A glycine, with no side chain to cover the helix it sits in, lies among aromatic and aliphatic neighbours at this site on nucleoside 2-deoxyribosyltransferase.

Target: MIKSAMKIYLAIKFHDDFSNKKLIEDISNVLVSSGNKVTVMARDYEKWGETKFSPDELMKLTFKITEESDLLLVEFSEKGVGLGIEAGYAYAKGIPIIVIAKTGSDISNTMQGVAKKVIFYNNPEELGSNEVLNKK

Starting binder: FEDQKDLIIFMKAAIGFFEEELEDDDADLEDIEEAFEFAEAVLDMIEEAMKKNSSVEELIPDLDDEIEELMGRIEAKIEEMKSN

Folding the sequences together gives this model.
Amino acid sequence: MIKSAMKIYLAIKFHDDFSNKKLIEDISNVLVSSGNKVTVMARDYEKWGETKFSPDELMKLTFKITEESDLLLVEFSEKGVGLGIEAGYAYAKGIPIIVIAKTGSDISNTMQGVAKKVIFYNNPEELGSNEVLNKK
Amino acid sequence: FEDQKDLIIFMKAAIGFFEEELEDDDADLEDIEEAFEFAEAVLDMIEEAMKKNSSVEELIPDLDDEIEELMGRIEAKIEEMKSN
């Protein structure tokens, strides 16, 4: 199978106590190992909390990143209006949206309505072999 | 937004997410306060789009009213939660 490289914007809530920093890095690393280029707001722009953006600044920046991406990948194990706004923008602009979430997560009706696919996982490694995430 | 259709699609999705947040029993005060901040940002985007393209205002004259009403509902929820 020939994998096609994609520019993926990984949208995921970041906790200031760093409790999910490893999860974010694990997901990003799996996607990069599959040949993709991954952007994460918390890591690449907020620098794990060193830089703070207002909601207005975040929207403008994430909208620009989304337009430049081939895929918006939303990790929706934890709901958030910010994640929803980013998904709504991607939907309006025709950028494909895939949602990933821990098995058992409750995915809102609106998010299901804008997502191309919802994928449940237990361990981030599972995402590396998922054909939907690794198709062009 | 270059196309008023894109703005309408975005707005309908955004309203859906705001409404879901208001109905979420597990949302805490910080979550609802964040929702208000995003609603303000969305309203600013709508107003800017209406200034740049009078066709947006002509075709959807009440679009900003929907977000303003939603912001009022969010603000009322914040006051209720602070009064616990």

That glycine is the target's G88, and the binder meets the surface around it with two helices. All structures here are computed, and every verdict on binding comes from a prediction, not a measurement. Each candidate makes one replacement in the incumbent, the best design so far, and is compared with it.

Problem: What does F38L do in the binder's second helix?

Solution: Predicted binding is essentially unchanged. F38 rests against the target's P55, M59, V81 and G82, while the smaller leucine keeps only V81. The ring's wider reach seems dispensable, but the incumbent stays.

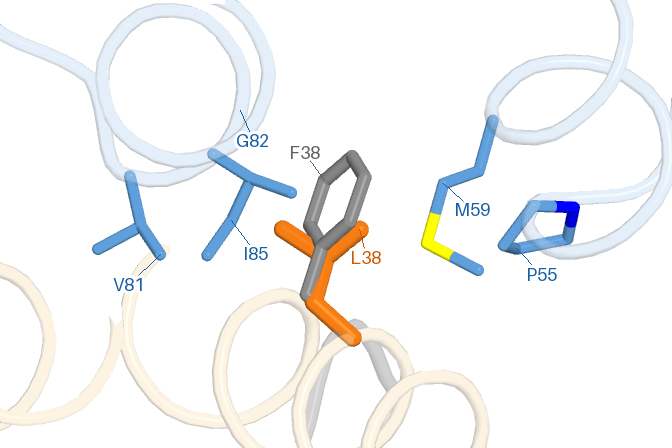
F38L near target P55, M59 and V81, with the old side chain gray, the new one orange and target residues blue. Dashes in these pictures mark polar contacts in a single prediction; the text goes by what most predictions agree on, which may be fewer bonds.

Problem: How does E20D, a shorter acid in the first helix, fare?

Solution: It is predicted to be tolerated, though it is not adopted. Like glutamate, aspartate hydrogen-bonds to the target's S108 and T110, including the T110 backbone, while its packing shifts from T110 to S108. Elsewhere, the binder's G16 backbone gains a hydrogen bond to T110, and A35 meets target V81.

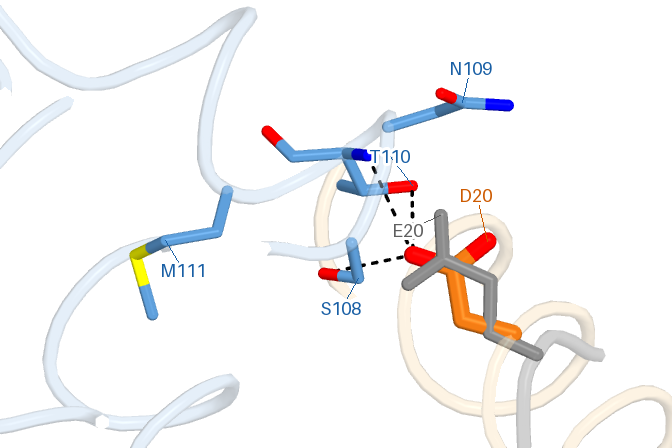
E20D beside target S108 and T110.

Problem: What happens when D6E lengthens an acid early in the first helix?

Solution: Predicted affinity holds level. Both acids form a salt bridge with the target's K93, and glutamate's added packing against that lysine brings no clear benefit. D6 remains.

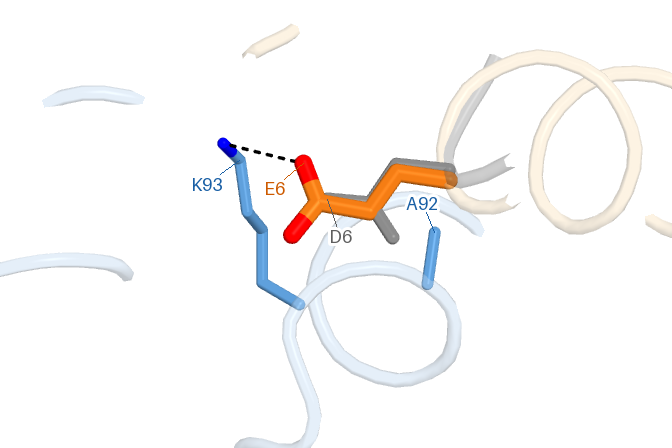
D6E with target A92 and K93.

Problem: How does the first helix respond to F10R?

Solution: Predicted affinity falls steeply. F10 lies against the target's F63, I85, G88 and Y89, whereas the arginine candidate cannot be placed reliably. A charge is probably costly to bury in this nonpolar patch.

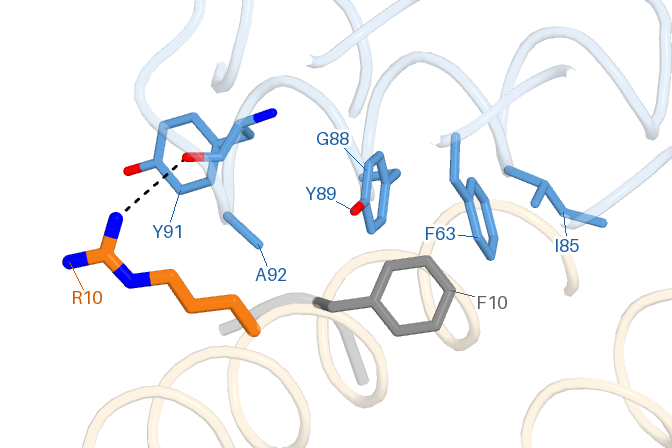
F10R among target F63, I85, G88 and Y89.

Problem: And F10M, with a flexible nonpolar side chain?

Solution: This is a much poorer predicted binder. Methionine keeps the target's G88 and Y89 but loses F63 and I85, although binder F38 picks up I85. Hydrophobicity alone appears insufficient without the ring's shape.

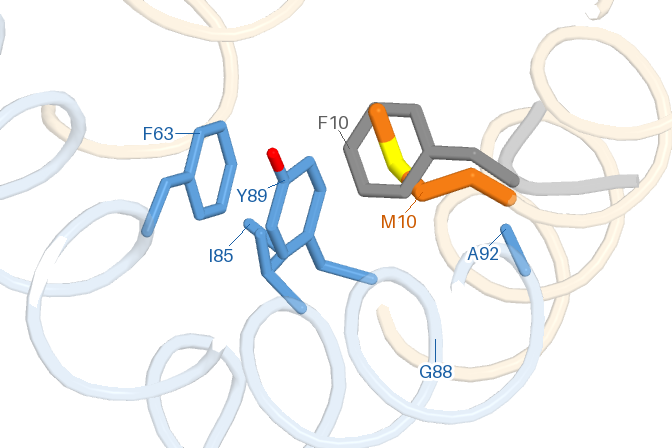
M10 of F10M, overlaid on F10, near target F63, I85, G88 and Y89.

Problem: What comes of F1Q, in the loop that begins the binder?

Solution: Predicted binding is improved, and this candidate becomes the incumbent. F1 leans on the target's Y89, while glutamine makes no lasting contact. Losing a contact does not explain the gain, though a polar residue may suit an exposed chain end.

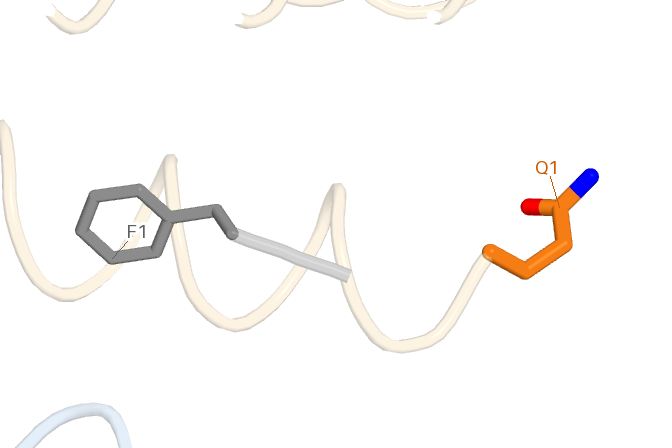
F1Q with the old binder laid onto the new pose and no target residue near enough to draw.

Problem: Does D44S, in the second helix, make a difference?

Solution: Predicted binding stays about the same, so D44 is kept. The aspartate sits near the like-charged D56 of the target, and serine has no persistent partner. Any repulsion relieved is evidently minor.

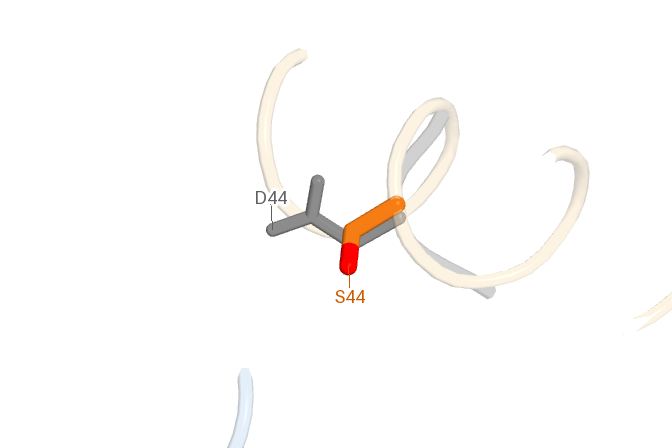
D44S, with no target residue within drawing range.

Problem: What follows when F10Y adds a hydroxyl to the ring?

Solution: The replacement is predicted to be severely damaging. Tyrosine touches the same target residues, F63, I85, G88 and Y89, so the contacts do not account for the loss. The hydroxyl may be crowded or lack a hydrogen-bond partner.

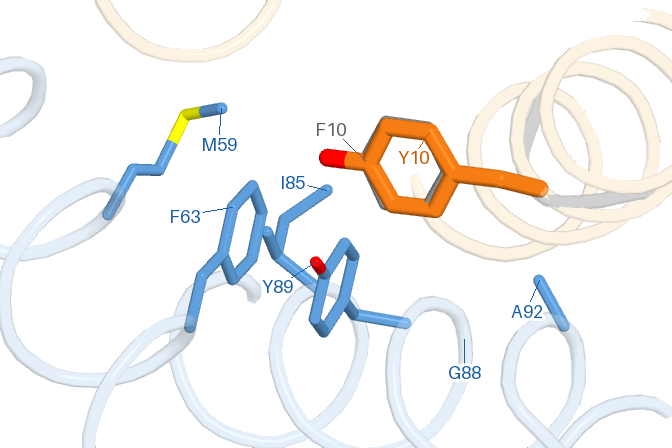
F10Y against target F63, I85, G88 and Y89.

Problem: What is the effect of E20L, which trades an acid for a hydrophobe?

Solution: Predicted binding is greatly reduced, and no dependable arrangement of the complex emerges. Leucine cannot make the side-chain hydrogen bonds to target S108 and T110 that glutamate and aspartate share, which is the likely cause.

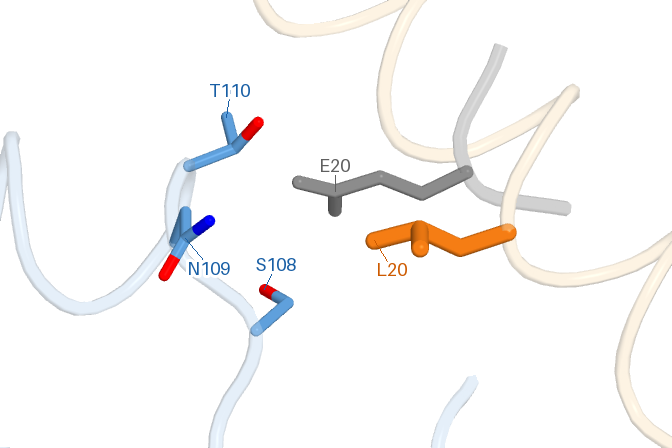
E20L near target S108, N109 and T110.

Problem: How does G16L, adding bulk to the first helix, compare?

Solution: It is predicted to be tolerated. Glycine only grazes the target's T110, while leucine settles against it, and binder D6 gains packing on target K93. There seems to be room here but little reward, and G16 stays.

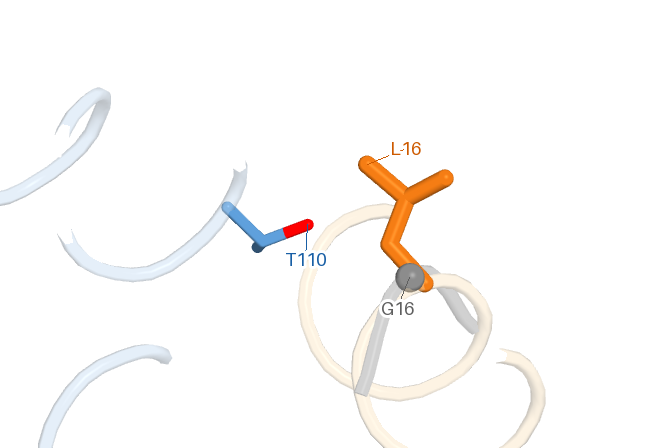
G16L next to target T110.

Problem: What if F10A trims the ring down to a methyl group?

Solution: Predicted affinity falls sharply. Of the ring's target partners, alanine keeps only Y89. The binder's D3 and D6 gain contacts with K93, and L7 with F63, but I9 loses Y91, E37 loses P55 and A41 loses M59. The interface seems to shift around the vacated space.

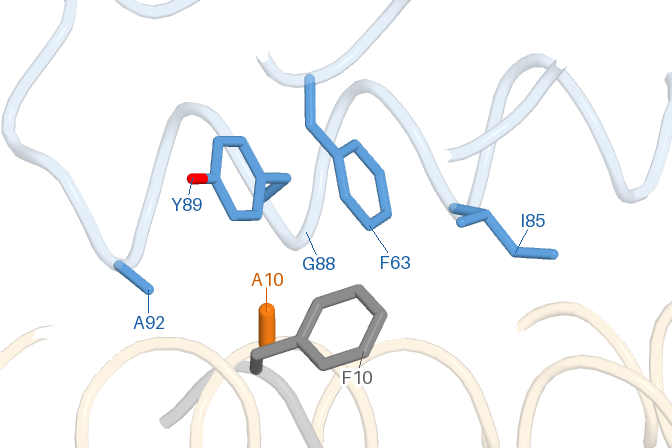
F10A facing target F63, I85, G88 and Y89.

Problem: Further along the first helix, what does F17Y do?

Solution: The candidate is a far poorer predicted binder. F17 nestles against the target's G84, T110 and M111, but with tyrosine the binder's position becomes uncertain. Close packing over a glycine may leave no room for a hydroxyl.

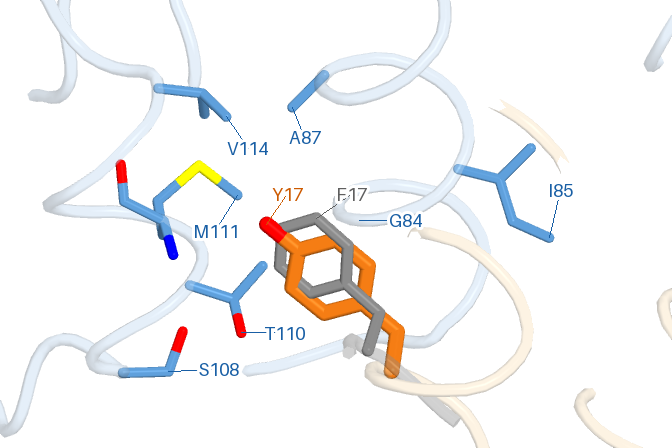
F17Y near target G84, T110 and M111.

Problem: How does the short, branched side chain of E20V perform?

Solution: It is predicted to be heavily damaging, and the modelled complex is unreliable. Like leucine, valine lacks the carboxylate that engages target S108 and T110. That shared absence probably matters more than size.

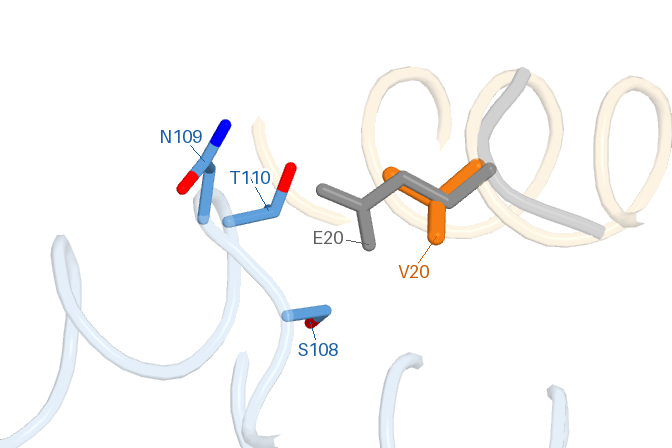
E20V laid onto the earlier design's pose, by target S108, N109 and T110.

Problem: What does E37A change in the second helix?

Solution: Predicted affinity rises, making this the new incumbent, with Q1 retained. Both residues touch the target's P55, so the contacts leave the gain unexplained. Alanine favours helices, and a proline ring has no use for a charge; either could contribute.

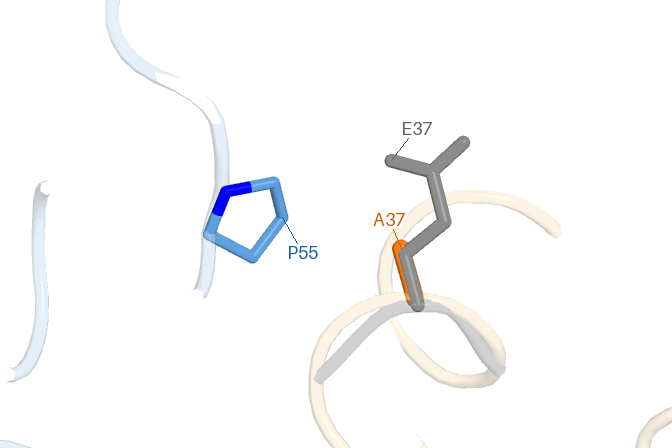
E37A beside target P55.

Problem: What results from V42L, one carbon larger, in the same helix?

Solution: Predicted binding is strongly reduced. In the incumbent, V42 touches the target's M59 and I85, while leucine keeps only M59. Binder F18 also loses I85, though F17 gains target A87. The longer side chain may push the neighbouring packing out of place.

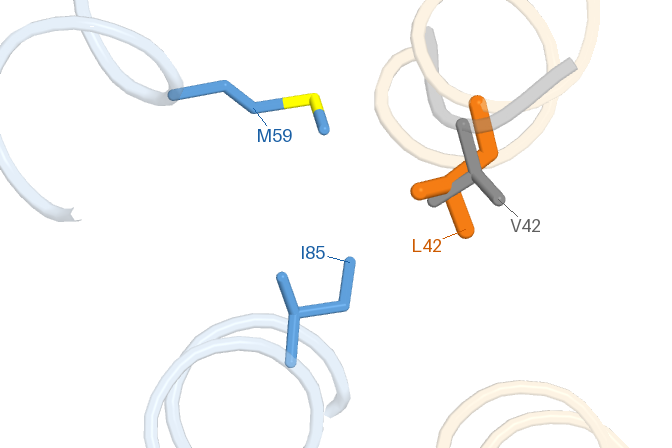
V42L with target M59 and I85.

Problem: Does E21Q, swapping acid for amide in the first helix, matter?

Solution: Predicted affinity falls, though less drastically than with V42L. Both side chains lie against the target's V81, so no lost contact explains it. The charge may help at longer range, and E21 is kept.

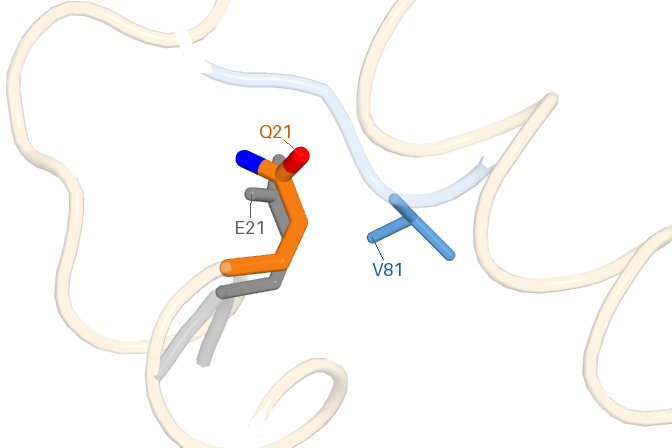
E21Q alongside target V81.

Problem: How does the smaller, more polar side chain of I9T fare in the first helix?

Solution: Predicted binding is practically unchanged, and the incumbent stands. Threonine keeps isoleucine's contacts with the target's Y91 and A92, although binder A41 loses target P55. A small branched residue seems sufficient here.

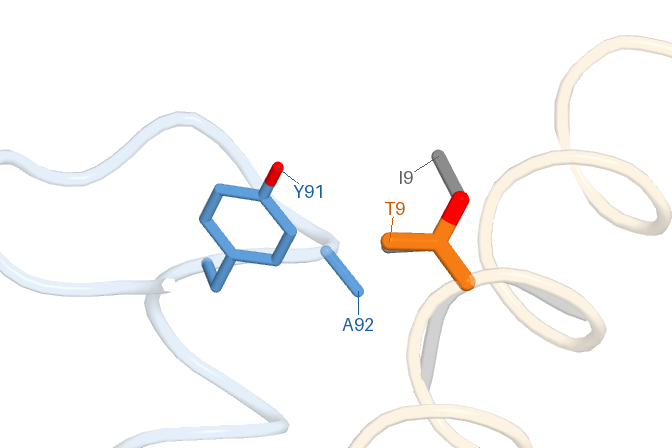
I9T against target Y91 and A92.

The best design is F1Q+E37A, a far better predicted binder than the starting one, with a confidently modelled interface.

Final binder: QEDQKDLIIFMKAAIGFFEEELEDDDADLEDIEEAFAFAEAVLDMIEEAMKKNSSVEELIPDLDDEIEELMGRIEAKIEEMKSN

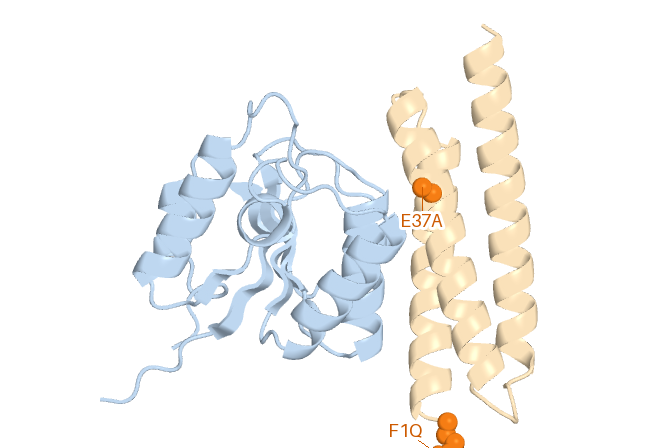
The whole final complex, with the target pale blue, the binder pale orange and the side chains changed by F1Q+E37A as orange spheres.

The predictions favour a closely fitted nonpolar core. Binder position 10 wants phenylalanine over the target's F63, I85, G88 and Y89, and position 17 prefers phenylalanine to tyrosine against G84, T110 and M111. Valine suits position 42, beside M59 and I85. Next to this core, position 20 needs an acid of either length for target S108 and T110, and position 21 does better as glutamate than glutamine.

Elsewhere the predictions allow more freedom. Glutamine at binder position 1 and alanine at 37 are advantageous, while positions 6, 9, 16, 38 and 44 each tolerate the alternative tried. The changes to avoid are a hydroxyl on either F10 or F17, a smaller, flexible or charged residue at 10, leucine at 42, a hydrophobe at 20 and loss of the charge at 21.